Binding a small acidic protein means burying its exposed nonpolar side chains without stranding the neighboring carboxylates and backbone groups away from water. The target here was an immunity protein 35 domain-containing protein from Bifidobacterium, possibly a single domain of it, and the binder was a nanobody. All structures and binding changes were computed, and none was checked by experiment.

Target sequence: MDIHEAIKLAEQVYPNMGVFGAAQNDVAWIFGLDFKTAENHPSEVGLPQIAVDKQDGSIHQLTPGTDAFWHYMTPDTEEVPLSSL

Starting nanobody: DVQLVESGGGLVQPGGSLRLSCAYSGSTSSVAKVDWYRQAPGKERELVAGIEFDDDTGADSTNYADSVKGRFTISRDSAKNTVYLQMNSLKPEDTAVYYCNALILRRYIYRFYWGQGTQVTVSS

Numbering was sequential along each chain, and all mutations were in the nanobody. Its CDR3 loop made most of the starting interface: Tyr108 lay against the target's Phe20 and Asp34, Ile109 against the strand residues Gly21 and Gln49, and Tyr110 against Pro64 and the helical Phe69, while Arg111 formed a salt bridge with the target's Glu79. Each candidate was made from, and compared with, the best design so far, called the working design.

The first candidate combined Lys33Glu, Leu103Arg and Ile109Gln, and ranked far lower. No reliable binding pose emerged. The original side chains had rested on the target's Trp70, on Phe69 and Met73, and on Gly21 and Gln49, respectively. Charged or polar replacements plausibly suited these largely nonpolar surfaces poorly, although their separate effects were unknown.

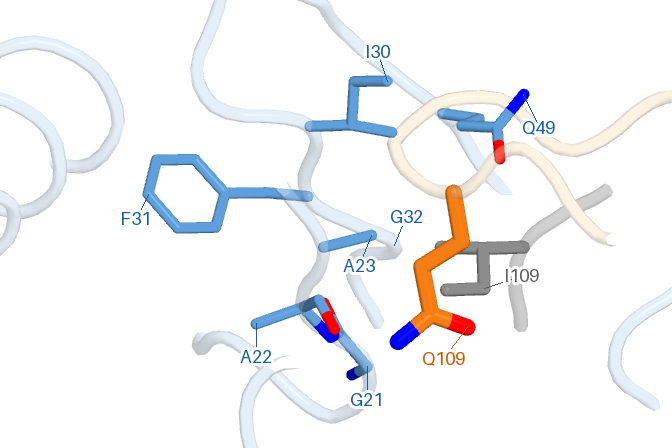
Ile109Gln, laid onto the earlier design's pose near the target's Gly21, Phe31 and Gln49, with the old side chain gray, the new one orange and target residues blue. In every panel, a dashed line is a polar contact in that particular model; the description keeps to bonds found in a majority of the models.

With Arg106Gln and Tyr108Phe, predicted affinity decreased. Position 106 had only grazed the target's Glu44. Phe108 still lay against the target's Phe20, Gly32 and Asp34 but had no hydroxyl to hydrogen-bond with Asp34, and the backbone hydrogen bonds from nanobody residues 107 and 108 to Glu44 also disappeared. These polar losses may have been the cost.

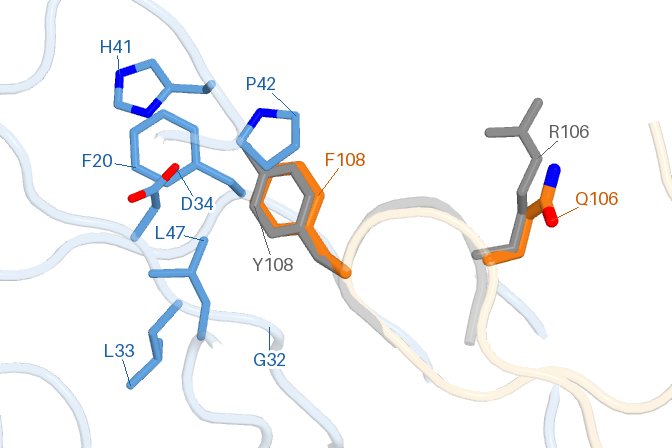
Tyr108Phe and Arg106Gln, with the target's Phe20, Gly32, Asp34 and His41.

A candidate carrying Ser29Leu and Tyr110Trp was expected to be a stronger binder, and became the working design. Leu29, in CDR1, made no lasting contact. Trp110 lacked the tyrosine's backbone hydrogen bond to the target's Gln49 but spread across Gln49, Pro64, Phe69 and Met73, while neighboring Ile109 shifted from Gln49 onto the target's Ala22 and Phe31. Broader nonpolar coverage by the indole was the likelier explanation, though it was not tested alone.

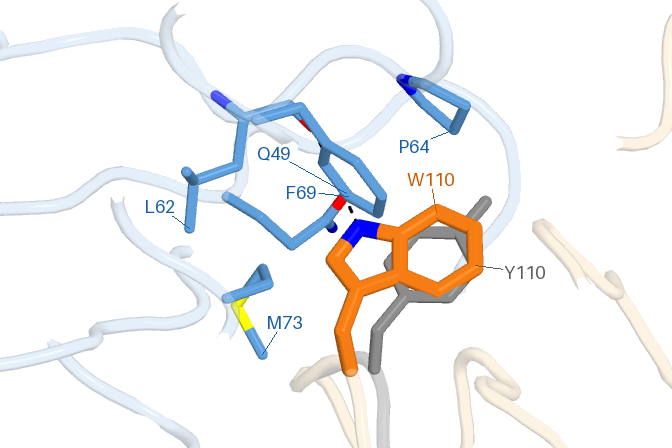
Tyr110Trp among the target's Gln49, Leu62, Pro64, Phe69 and Met73.

Leu105Trp together with Tyr108His weakened predicted binding. Where leucine had touched the target's Gln49, Trp105 also reached Glu44, Val45 and Leu47 and hydrogen-bonded to Ser43. His108 kept the hydrogen bond to the target's Asp34. However, Leu103 parted from the target's Met73 and Ile109 from Ala22, so the new loop contacts may have come at the expense of packing elsewhere.

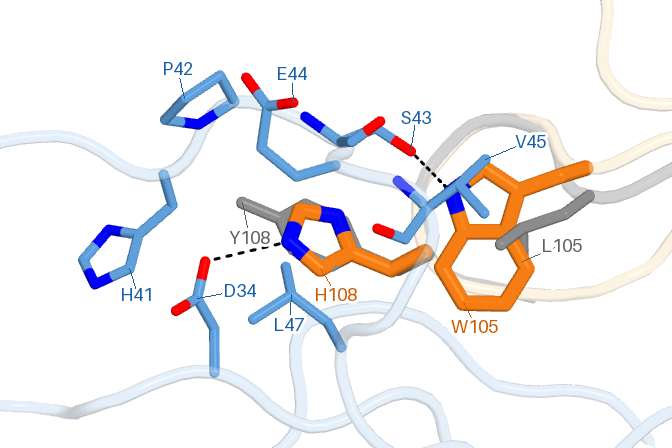
Tyr108His and Leu105Trp beside the target's Asp34, Ser43, Glu44 and Val45.

The set Ala32Gly, Ile109Leu and Trp110Phe was predicted to be strongly deleterious. Without its methyl group, CDR1 residue 32 left the target's Phe69 and barely reached Pro64. Leu109 exchanged the target's Phe31 for Gln49, and the smaller Phe110 no longer reached Met73. Thinner packing around the target's helix was a reasonable reading.

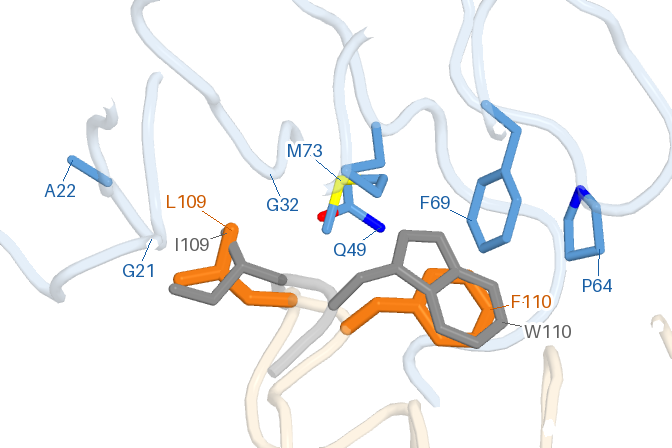
Ile109Leu and Trp110Phe, with the target's Gly21, Gln49, Phe69 and Met73.

Predicted binding was much weaker with Ile109Pro and Phe112Tyr, and the complex could not be modelled with confidence. Ile109 had covered the target's Gly21, Ala22 and Phe31, and Phe112 its loop from Met73 to Thr77. Proline restricts the backbone and lacks an amide hydrogen, so it may have distorted the middle of CDR3.

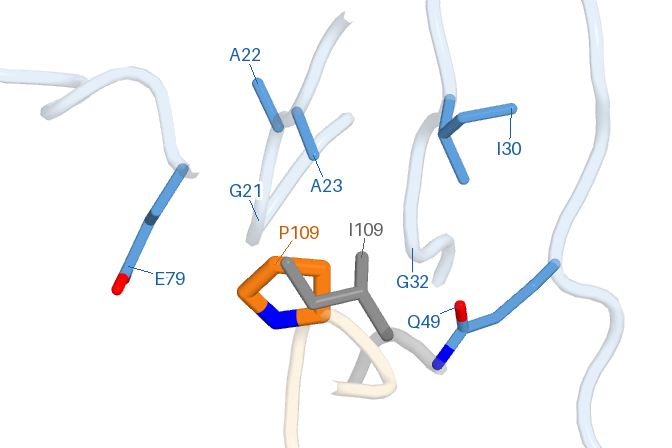
Ile109Pro next to the target's Gly21, Ala22, Ile30 and Gln49.

Lys33Leu and Trp110Lys produced a large decrease in predicted affinity. Leu33 hardly met the target's Trp70, against which lysine had lain. Lys110 retained the target's Pro64 but lost Phe69 and Met73, and the nanobody's Ala32 and Glu52 also came away from the helix. A new salt bridge from Arg107 to the target's Asp34 apparently could not replace this packing.

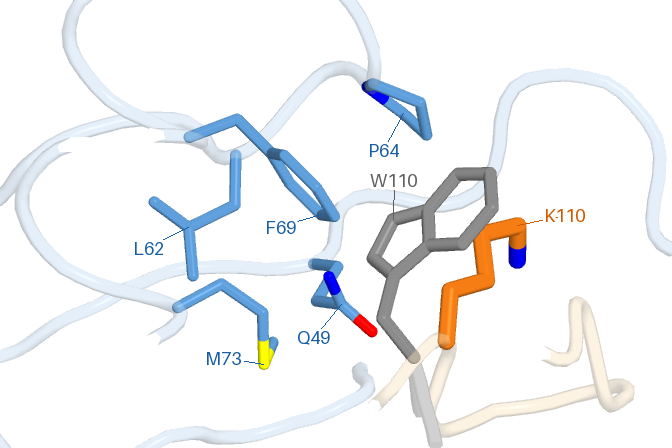
Trp110Lys, with the target's Gln49, Pro64, Phe69 and Met73.

The combination of Leu105Tyr, Ile109Thr and Arg111Leu ranked lower. Tyr105 added contact with the target's Glu44, but the smaller, more polar Thr109 lost Phe31. Leu111 still touched the target's Glu79 yet offered no countercharge. Either the reduced packing or the missing salt bridge could have accounted for the result.

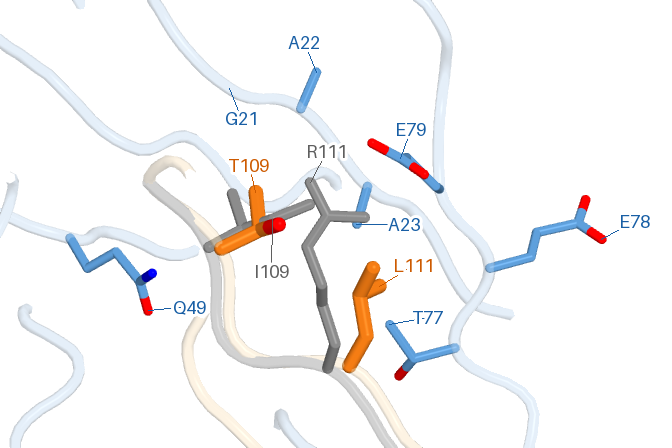
Ile109Thr and Arg111Leu near the target's Gly21, Ala22 and Glu79.

Tyr108His paired with Phe112Tyr was predicted to be roughly neutral and was not retained. His108 preserved the hydrogen bond to the target's Asp34 and most of the tyrosine's packing. Tyr112 kept its contacts and added a hydrogen bond to the backbone of the target's Met73. Their tolerance here suggested that Leu105Trp and Ile109Pro had been the damaging partners earlier.

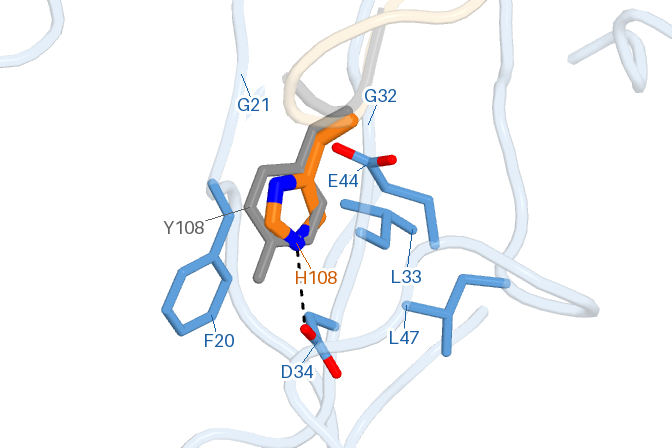
Tyr108His beside the target's Phe20, Gly32, Asp34 and Glu44.

Predicted affinity increased with Ile109Phe and Phe112Val, and both entered the working design. Phe109 kept the target's Gly21, Ala22 and Phe31 and extended over Ala23, Ile30, Gly32 and Gln49. Glycine and alanine leave a strand surface open, which probably suited a flat ring. Val112 gave up the target's Met73 and Thr74 but held Pro75 and Thr77. The nanobody's Asn101 and framework Tyr37 now reached Pro75, and framework Arg45 formed a salt bridge with the target's Asp76. The smaller valine may have allowed this approach, so the gain could not be assigned to either mutation alone.

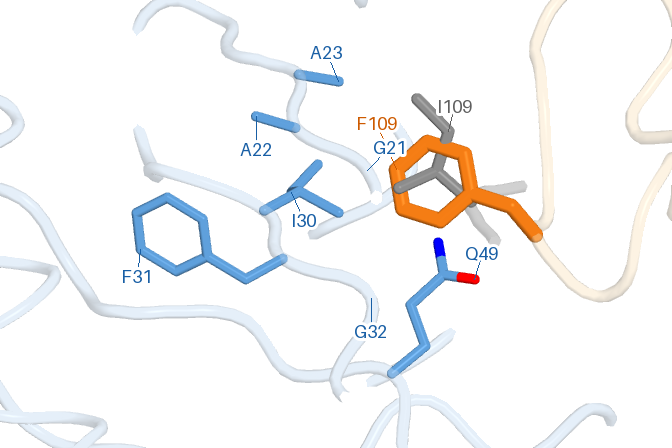
Ile109Phe against the target's Gly21, Ala22, Ala23, Ile30, Phe31 and Gly32.

A candidate with Tyr108Phe, Phe109His and Val112Ile ranked far lower and had no dependable pose. In the working design, Tyr108 now lay on the target's Pro42, Glu44 and Val45, and Val112 on Pro75 and Thr77. Both changes there were modest, whereas histidine would put polar nitrogens on the mostly nonpolar strands beneath Phe109, making it a plausible but unproven cause.

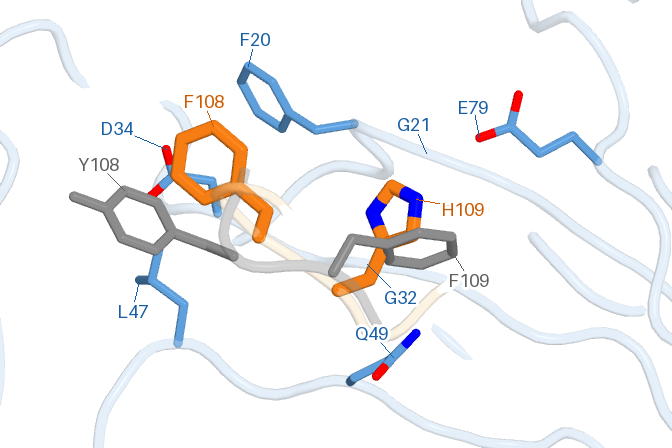
Phe109His and Tyr108Phe, with the target's Phe20, Gly21, Gly32 and Gln49.

Glu52Tyr and Arg107Ile were expected to give a much weaker binder. Tyr52, in CDR2, touched the target's Trp70 as glutamate had, and Ile107 settled on Pro42, which arginine had only skimmed. Elsewhere, the nanobody's Arg45 lost its salt bridge to Asp76, and Tyr108 left the target's Glu44. These changes did not clearly explain so large a decline.

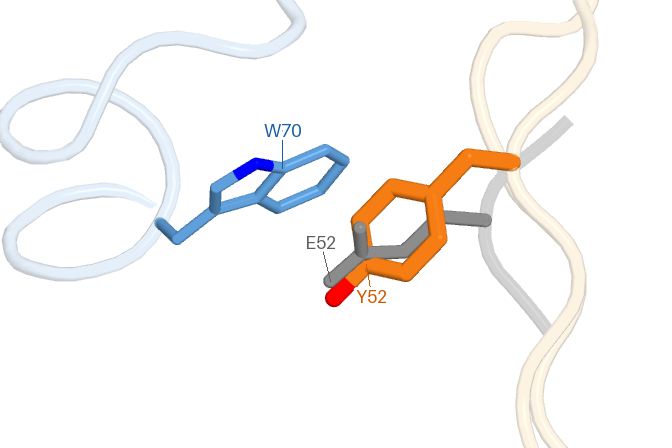
Glu52Tyr next to the target's Trp70.

Ala32Val, Arg107Leu and Arg111Lys together lowered predicted affinity sharply, leaving no trustworthy pose. Valine may have been too bulky where alanine met the target's Phe69, and lysine may not have reproduced arginine's pairing with Glu79. As in the preceding candidate, peripheral position 107 also lost a positive charge near an acidic target.

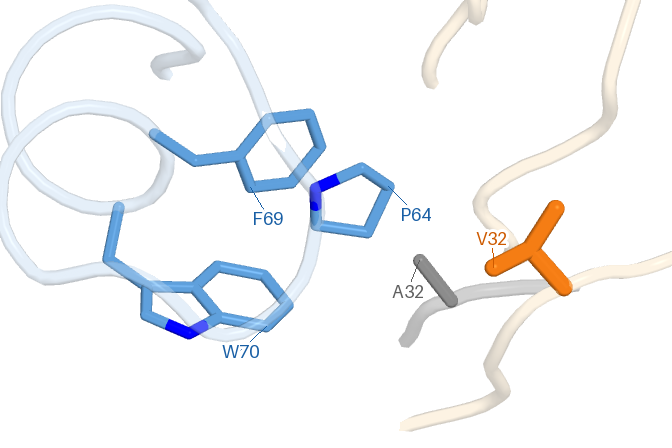
Ala32Val, with the target's Pro64, Phe69 and Trp70.

With Glu52Ala, Arg107Lys and Tyr108Lys, predicted binding was essentially unchanged, and the working design was kept. Ala52 still touched the target's Trp70, and Lys107 remained marginal. Lys108 lay on the target's Phe20 and Leu47 instead of Pro42, Glu44 and Val45. Neither a carboxylate at 52 nor a ring at 108 therefore appeared essential.

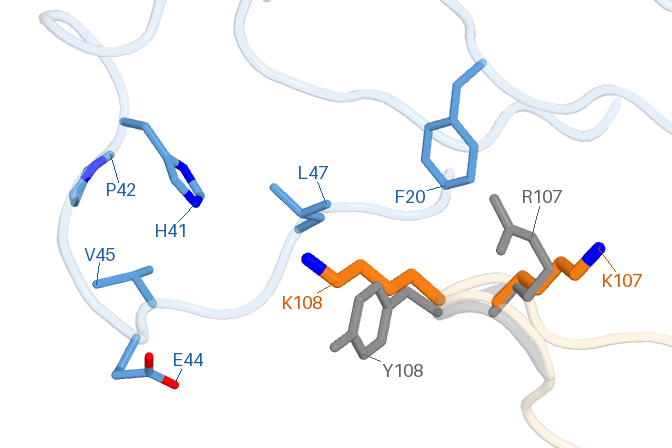
Tyr108Lys and Arg107Lys near the target's Phe20, Pro42, Glu44 and Leu47.

Combining Tyr108Trp, Phe109Ile and Val112Arg was predicted to be highly deleterious, and no convincing complex was obtained. The candidate removed the ring from the target's strands, added bulk by its Pro42 loop and introduced a long, charged side chain where valine had met Pro75. Isoleucine had been workable at 109 before, so that reversion alone seemed an insufficient explanation.

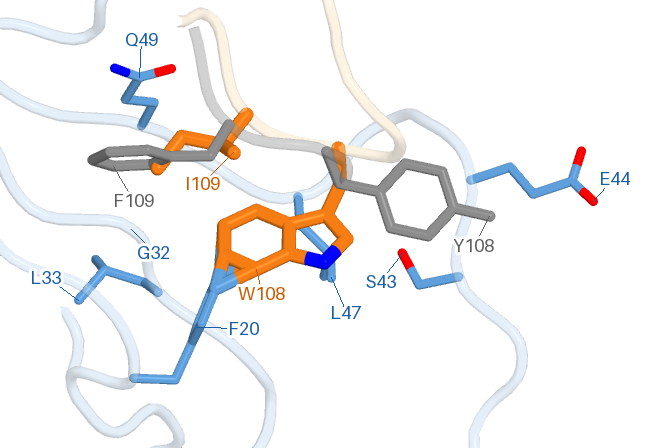
Phe109Ile and Tyr108Trp, with the target's Phe20, Gly32, Glu44 and Gln49.

Leu103Pro with Tyr108His ranked about level with the working design and was not carried forward. Pro103 kept the target's Phe69 but lost Met73, and His108 kept Pro42 and Val45 but lost Glu44. The nanobody's Ala32 gained contact with the target's Pro64 and Trp70, perhaps offsetting these losses.

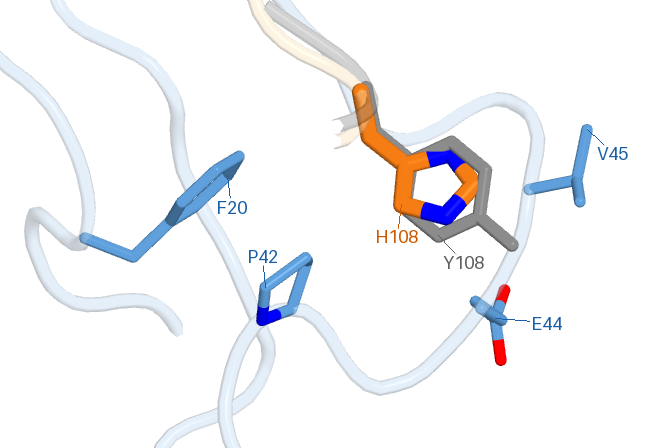
Tyr108His beside the target's Phe20, Pro42, Glu44 and Val45.

For Tyr108Leu and Trp110Leu, predicted binding was far weaker, and the pose was unresolved. Trp110 had covered the target's Gln49, Pro64 and Phe69, a surface probably too broad for leucine. Since lysine had been tolerated at 108, loss of the indole was the more likely problem, although Leu108 also removed a polar group near the target's Glu44.

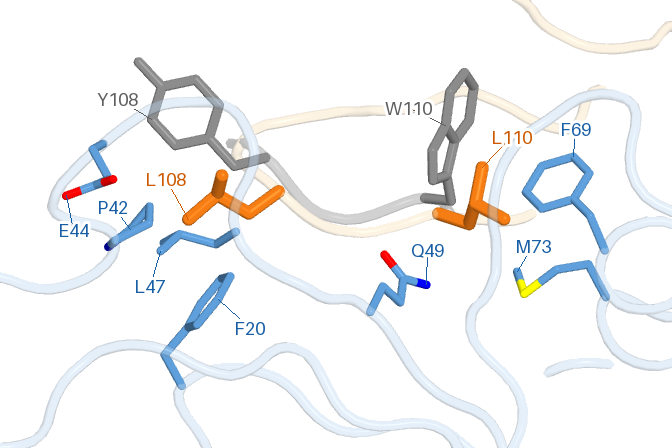
Tyr108Leu and Trp110Leu, laid onto the earlier design's pose near the target's Pro42, Glu44, Gln49 and Phe69.

Ala32Phe, Leu103Trp and Trp110Tyr gave a candidate that ranked much lower. Phe32 added the target's Pro64, Trp103 exchanged Met73 for Trp70 and Pro75, and Tyr110 kept the same partners as tryptophan. Meanwhile, the nanobody's Glu52 lost Trp70 and its Asn101 lost Pro75. The enlarged side chains at 32 and 103, both against the target's Phe69, may have crowded their neighbors off the surface.

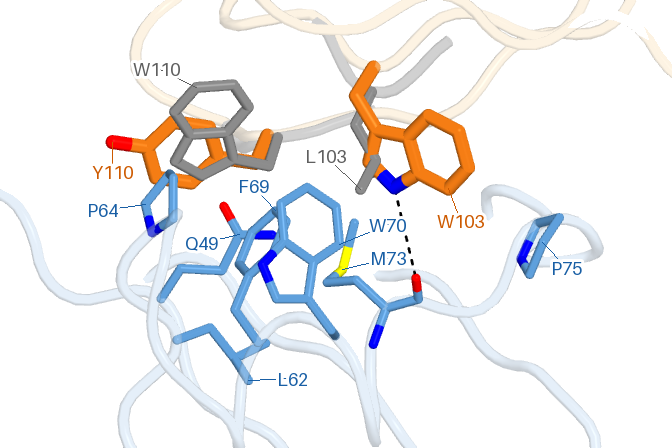
Trp110Tyr and Leu103Trp, with the target's Pro64, Phe69, Trp70 and Pro75.

The mutations Glu52Gln, Leu103Ile and Tyr108His were predicted to be beneficial and were adopted. Gln52 stayed on the target's Trp70 and Ile103 on Phe69 and Met73. His108 touched Pro42 and Glu44 but no longer Val45, and the nanobody's Ala32 regained the target's Pro64. Such similar contacts did not explain the gain, although removing a negative charge near an acidic protein or subtly refitting position 103 might have contributed.

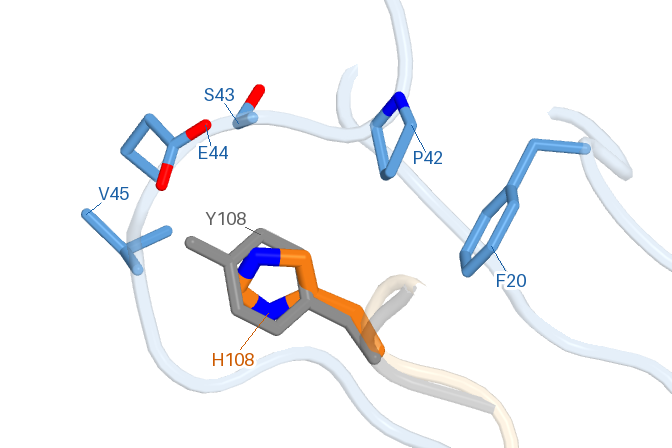
Tyr108His among the target's Phe20, Pro42, Ser43 and Glu44.

This candidate was the best overall, ranking far higher than the starting nanobody, and its interface was modelled with confidence. It carried Ser29Leu, Glu52Gln, Leu103Ile, Tyr108His, Ile109Phe, Tyr110Trp and Phe112Val.

Final nanobody: DVQLVESGGGLVQPGGSLRLSCAYSGSTLSVAKVDWYRQAPGKERELVAGIQFDDDTGADSTNYADSVKGRFTISRDSAKNTVYLQMNSLKPEDTAVYYCNAIILRRHFWRVYWGQGTQVTVSS

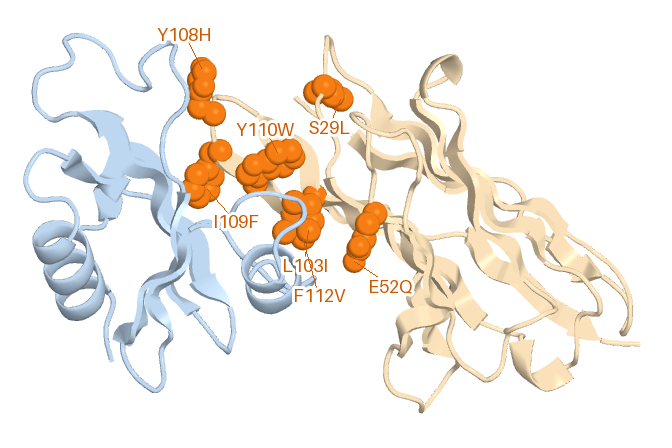
The whole final complex, with the target pale blue, the nanobody pale orange and side chains that differ from the start as orange spheres.

The predictions favored a binder anchored by adjacent CDR3 aromatics: phenylalanine at 109 over the target's glycine- and alanine-rich strands, and tryptophan at 110 across its Gln49, Pro64 and Phe69. Around the target's helix, they favored alanine at 32, a medium aliphatic residue at 103 and lysine at 33 against Trp70. Valine at 112 accompanied a close approach to the target's Pro75 by the nanobody's Tyr37, Asn101 and Trp114, the latter pair also hydrogen-bonding to its backbone. Arginines at 45 and 111 matched the target's Asp76 and Glu79. Position 108 accepted tyrosine, histidine or lysine, all with polar groups, and position 52 accepted glutamate, alanine or glutamine.

Because mutations always came in groups, the evidence on what to avoid was also collective. The predictions disfavored polar residues or proline at 109, anything smaller than tryptophan at 110, added bulk at 32, 52, 103 or 105, and loss of the positive charge at 107 or 111.